# Reading a minibinder interface, swap by swap

The binder covers a mixed surface on its target, a bacterial four helix bundle protein: a helical stretch of hydrophobic and charged side chains near the C-terminus, a serine-containing loop with its flanking helices, and a glycine-rich segment near the N-terminus.

Target sequence: MDSGLGERLFNFALESLKFLGTFSQLPEAKIIRYQFAKSATSAGANYEEAQAASSRADFANKIKISLREMRESNYWLRICIRSNFGDKELCDKLLKESFELKNILGAISSKIK

Starting minibinder, 63 residues: MSLREWIFEIIVEVLIELFRKKGLKLDDPEDRERLIRRLREWRREFFGDDGEEEMERVRRRLQ

However believable they seem, all structures and binding outcomes here are computed rather than measured. Each candidate is built from the baseline, the best design so far, and compared with it. Residues belong to the binder unless marked as the target's.

## Candidate 1

Problem: Is predicted binding to the target enhanced by R38M+E45Q?

Solution: No, it is diminished. Both swaps lie in the binder's second helix. M38 still touches target D2 but cannot keep arginine's salt bridge. Q45 loses glutamate's hydrogen bonds to target Q51 and the backbone of target L5, G6 and E7. Either loss could be responsible.

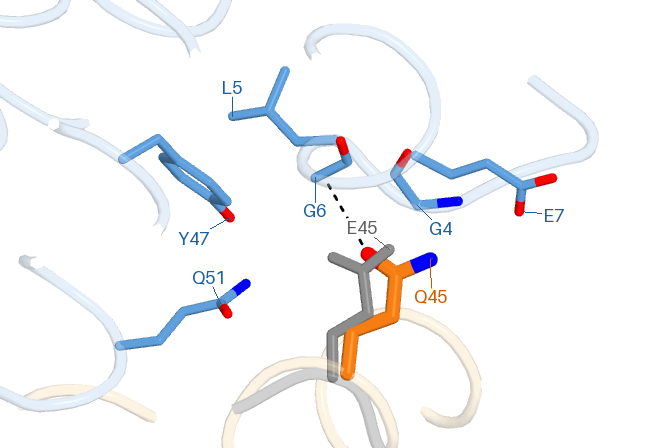
E45Q near target G4, L5, G6, E7 and Q51, with the old side chain gray, the new one orange and target residues blue. Dashes in these pictures mark polar contacts in a single prediction; the description keeps to bonds found in a majority of the models.

## Candidate 2

Problem: Tag the prediction for L3K+E41D as better, worse or tie.

Solution: Worse, by far, and the binder cannot be placed reliably. L3, in the first helix, rests against target S54, S55 and R56 in the baseline, whereas E41 only grazes the target. Losing the leucine's fit is the likelier cause, though the swaps are not tested separately.

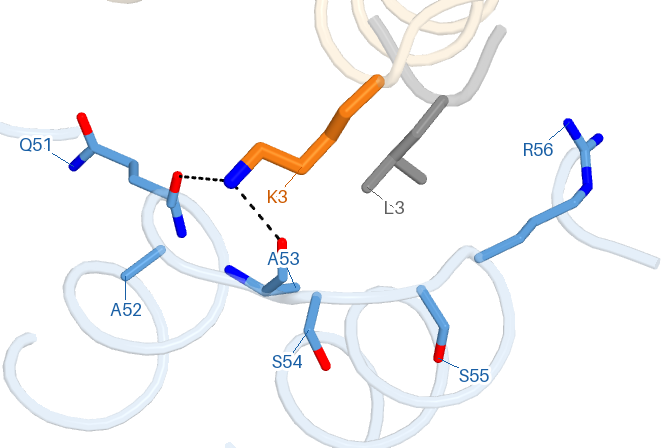
L3K beside target S54, S55 and R56.

## Candidate 3

Problem: Is E41V+F46S expected to hurt binding?

Solution: No, it is predicted to help, and both swaps enter the baseline. In the second helix, V41 meets target S3. F46 gives up its contacts with target Y47, Q51 and F59, while S46 hydrogen-bonds to that glutamine. I10 also reaches target I108. A small polar residue may let the helices settle better, but neither swap can claim the gain alone.

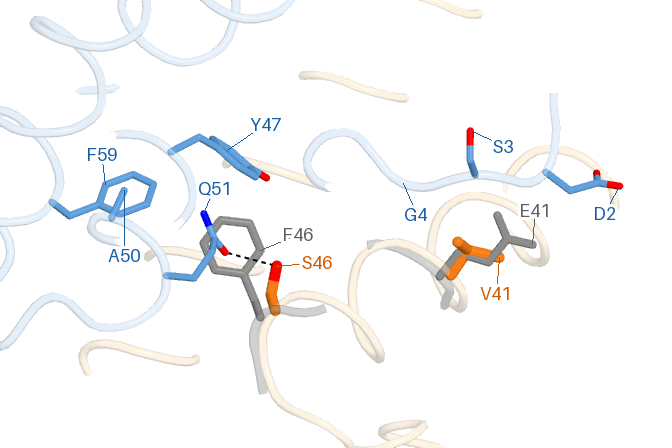
F46S and E41V with target S3, Y47, Q51 and F59.

## Candidate 4

Problem: Rank I10V+R38A against the baseline: which is predicted to bind more strongly?

Solution: The baseline. Shortening I10 in the first helix trades contacts with target I108 and K111 for one with target I112. A38 removes a positive charge near target R8 but makes no lasting contact. W42 also leaves target G4, L5 and I104 and hydrogen-bonds to target Y47. Altered packing may outweigh any relief from repulsion.

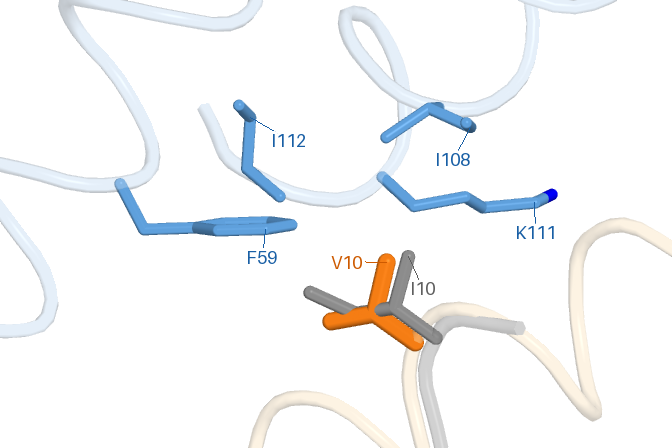
I10V among target F59, I108, K111 and I112.

## Candidate 5

Problem: Does E45K enhance modelled binding?

Solution: No, it is greatly diminished. K45 forms a salt bridge with target E7 but loses the hydrogen bonds to the backbone of target L5, G6 and E7. These residues begin a helix, where exposed backbone NH groups welcome a carboxylate. Capping that helix end appears to be worth much more than the new charge pair.

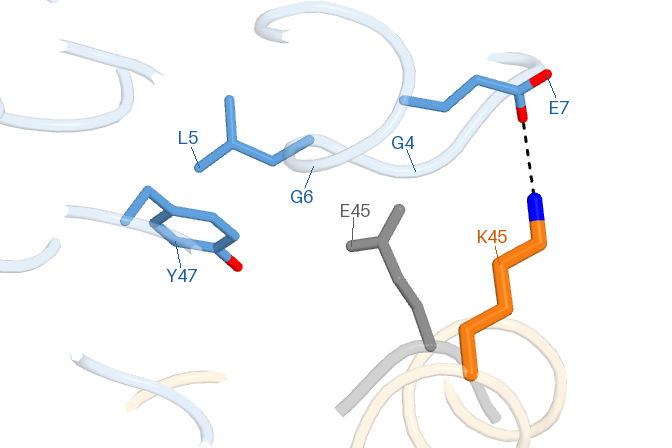
E45K facing target G4, L5, G6 and E7.

## Candidate 6

Problem: Which tag fits the prediction for E45M: better, worse or tie?

Solution: Worse, by a large margin. M45 finds no stable partner, and I10 loses touch with target I108 and K111. Methionine has the length but lacks the carboxylate. Since a neutral residue also fails, lysine's positive charge is unlikely to be the whole explanation for the previous result.

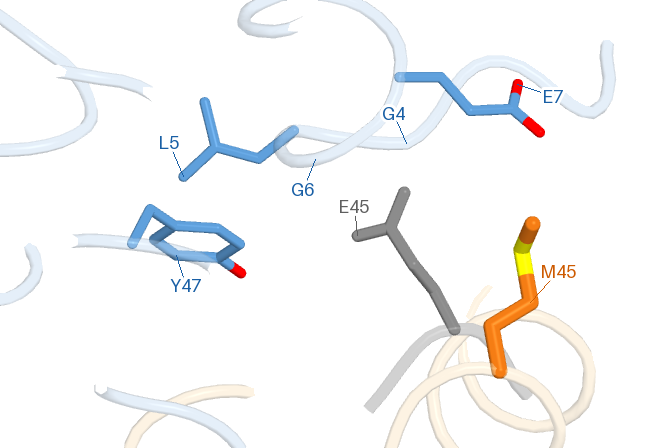
E45M near target G4, L5, G6 and E7.

## Candidate 7

Problem: Does E13H hurt predicted binding?

Solution: Yes, it does. Both side chains lie against target K111 from the first helix, so the contacts do not explain the drop. Glutamate's negative charge may suit the nearby lysine even without a salt bridge.

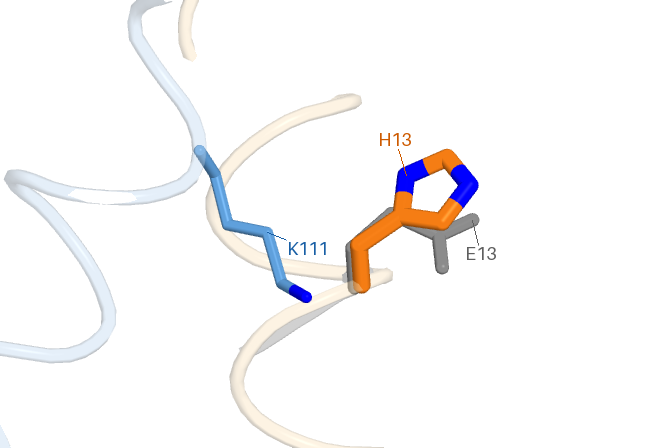
E13H next to target K111.

## Candidate 8

Problem: Which is expected to bind more strongly, L24Y+I36L or the baseline?

Solution: The candidate appears stronger in the prediction, and both swaps are carried forward. Neither loop position 24 nor second-helix position 36 holds a target contact, before or after. Elsewhere, W42 gains a hydrogen bond to target Y47 and loses contact with target G4 and I104. The benefit may be indirect, but its source is unclear.

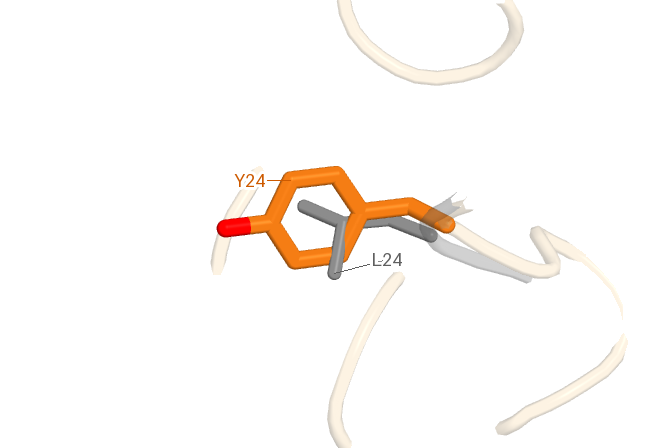
L24Y, with no target residue close enough to be drawn.

## Candidate 9

Problem: Is computed binding enhanced by L3P+E17F?

Solution: No, it is sharply diminished, and no dependable binding arrangement emerges. The swaps remove the leucine lying against target S54, S55 and R56 and the glutamate paired with target K111. Proline also restricts the backbone near the start of the first helix. Any of these changes could contribute.

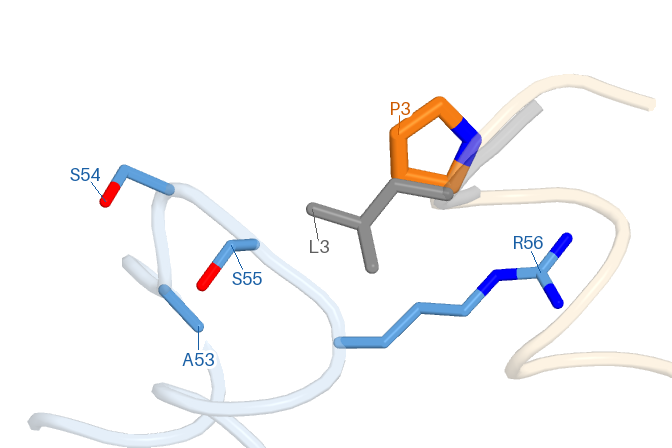
L3P near target S54, S55 and R56, with the candidate laid onto the baseline's pose.

## Candidate 10

Problem: Label the predicted binding of V14A as better, worse or tie.

Solution: Better, so A14 joins the baseline. Alanine keeps valine's contacts with target A107 and I108. Along the same helix, I11, E17 and L18 gain packing against target I108, K111 and A107, respectively, although V41 and W42 lose some. The smaller side chain probably lets the first helix sit closer.

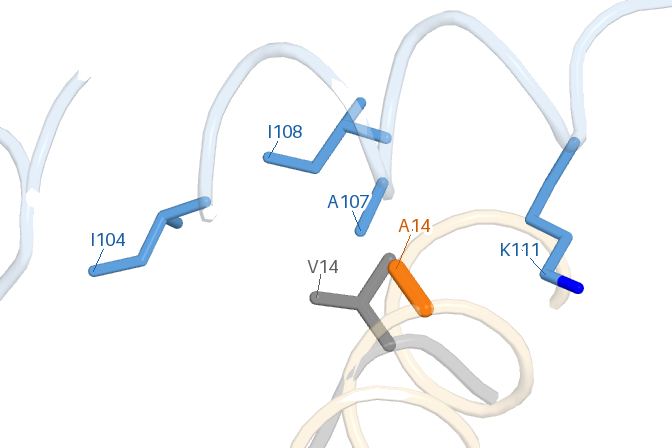
V14A opposite target I104, A107, I108 and K111.

## Candidate 11

Problem: Is A14Y+E45Q predicted to hurt binding?

Solution: Yes, severely, leaving the binder's position uncertain. Tyrosine puts a large ring where alanine fits against target A107 and I108, while glutamine removes the charge at the target's helix end. Crowding and a weakened cap are both plausible, and their shares cannot be separated.

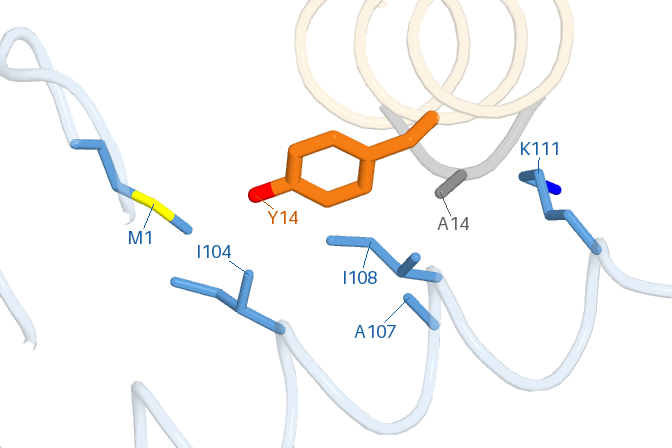
A14Y with target I104, A107, I108 and K111.

## Candidate 12

Problem: Rank S46D against the baseline: which has the stronger modelled binding?

Solution: The baseline does. D46 gives up serine's hydrogen bond to target Q51 and bonds instead to target Y47 and the backbone of target L5 and G6. E45 loses its bonds to those same backbone positions. The neighboring acids seem to compete for one site, so the new bonds come at the expense of existing ones.

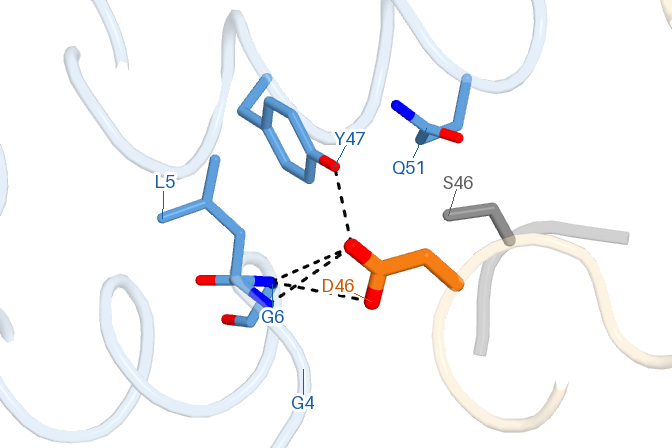
S46D among target G4, L5, G6, Y47 and Q51.

## Candidate 13

Problem: Is I10E+S46E expected to enhance binding?

Solution: No, predicted binding falls steeply, with no trustworthy placement on the target. I10E puts a charge where isoleucine contacts target I108, K111 and I112, a largely hydrophobic patch. S46E replaces the partner of target Q51 with another acid beside E45. Burying charge and crowding acids together could both be costly.

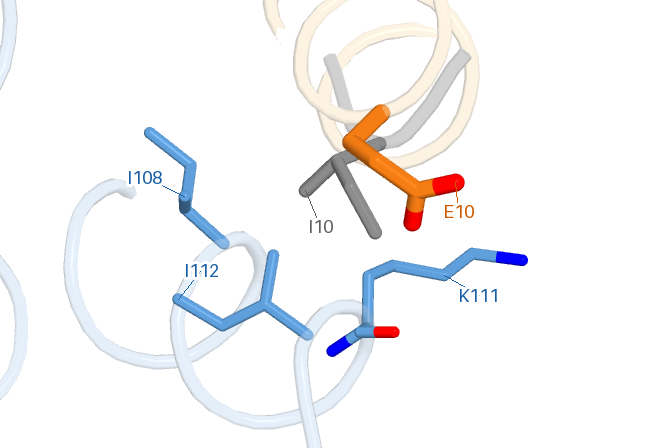
I10E beside target I108, K111 and I112.

## Candidate 14

Problem: Better, worse or tie: what is the prediction for E13W+K22R?

Solution: Worse. W13 still touches target K111 but, like histidine earlier, lacks the negative charge. Farther along the first helix, R22 stays positive yet loses lysine's salt bridge with target E100. Either swap may weaken the charge match with this target helix.

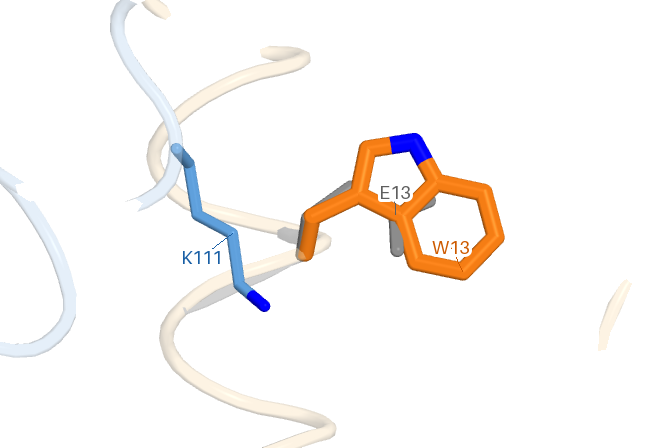
E13W alongside target K111.

## Candidate 15

Problem: Does R38E hurt computed binding?

Solution: No, it is essentially unchanged, and the baseline stays. R38 forms a salt bridge with target D2, while E38 has no consistent contact. That bridge appears to contribute little, perhaps because its partner sits in a terminal loop where water can compete.

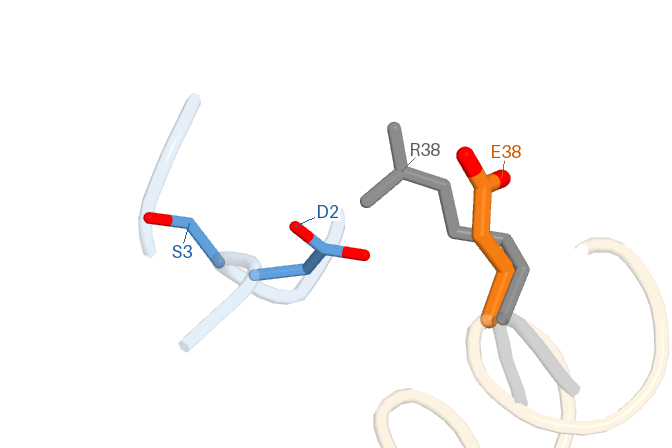
R38E near target D2 and S3.

## Candidate 16

Problem: Which ranks higher in predicted binding, E17D+R38A or the baseline?

Solution: Neither; they look equivalent, and the swaps are not kept. D17, though shorter, preserves both the packing and the salt bridge with target K111. A38 loses target D2, while V41 regains target S3. Either acid seems able to serve at position 17.

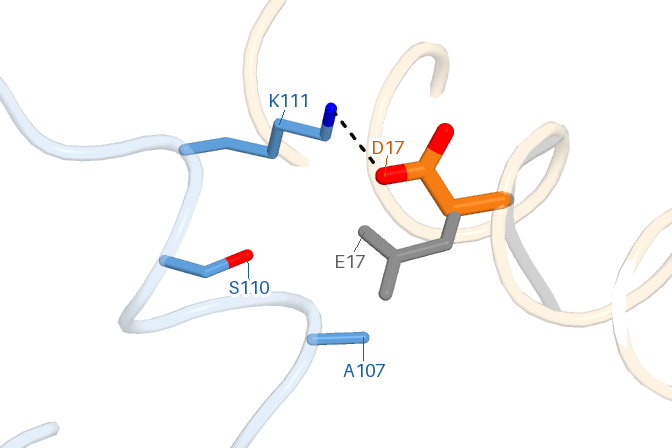
E17D with target A107, S110 and K111.

## Candidate 17

Problem: Is modelled binding enhanced by R38A alone?

Solution: No, it is essentially unaltered, so R38 remains. Alanine drops the contact with target D2 at no evident cost. This suggests that E45Q and I10V drive the losses in candidates 1 and 4, although those arise on different baselines.

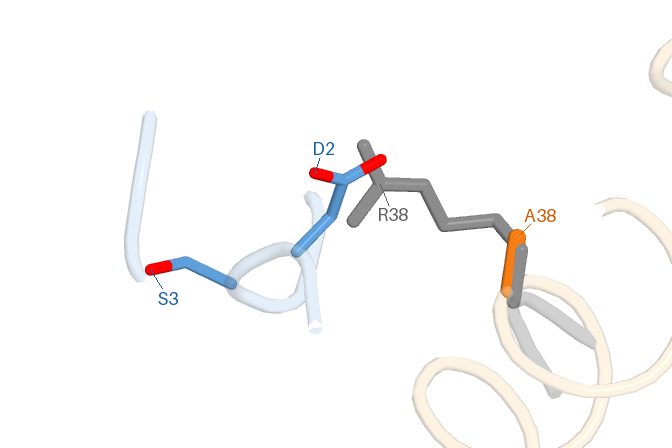
R38A beside target D2 and S3.

## Candidate 18

Problem: Does I11V+E45Y hurt binding in the prediction?

Solution: Yes, badly. V11 no longer reaches target I108. Y45 touches target G6 and E7 and hydrogen-bonds to the latter's backbone, but the bonds to target L5 and G6 disappear. An incomplete cap fits the other results at position 45, though the shorter V11 may add to the loss.

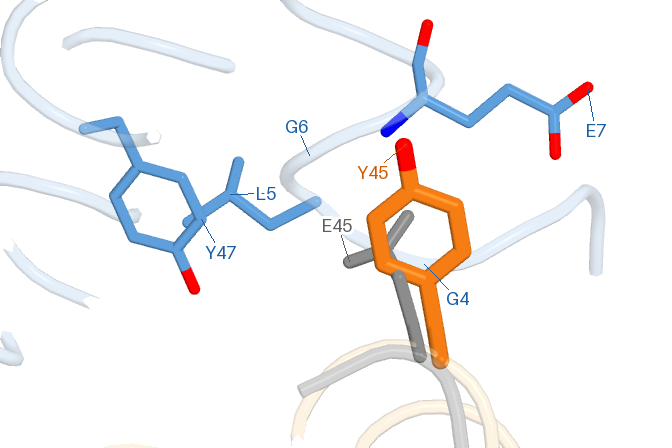
E45Y facing target G4, L5, G6 and E7.

## What this target wants from a binder

The best design carries E41V+F46S, L24Y+I36L and V14A. It is predicted to bind far better than the starting design, and its interface is modelled with confidence.

Final sequence: MSLREWIFEIIVEALIELFRKKGYKLDDPEDRERLLRRLRVWRRESFGDDGEEEMERVRRRLQ

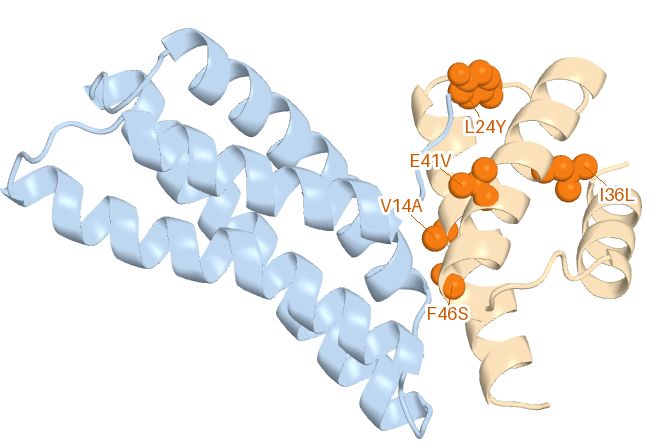
The whole final complex, with the target pale blue, the binder pale orange and side chains that differ from the start as orange spheres.

The predictions most clearly favor glutamate at position 45, where it appears to cap the helix beginning at target L5, G6 and E7. Every candidate that replaces it fares worse. Nearby, they favor serine over aspartate at 46, bonded to target Q51, while W42 bonds to target Y47. Position 38 tolerates alanine or glutamate despite losing a salt bridge.

Along the first helix, the favored design is hydrophobic where it meets the target. L3 covers target S54, S55 and R56, W6 and I7 meet target F59, and I10, I11 and L18 line the patch formed by target I104, A107, I108 and I112. Position 14 does best with a small alanine. At the edge of that patch, the predictions favor acids at 13 and 17 near target K111, and possibly lysine at 22 opposite target E100.

They argue against losing the carboxylate at 45, adding a rival acid at 46 or removing the acid at 13. With less certainty, because these swaps come in pairs, they also discourage bulk at 14, lysine or proline at 3, a charge at 10 and shorter side chains at 10 or 11.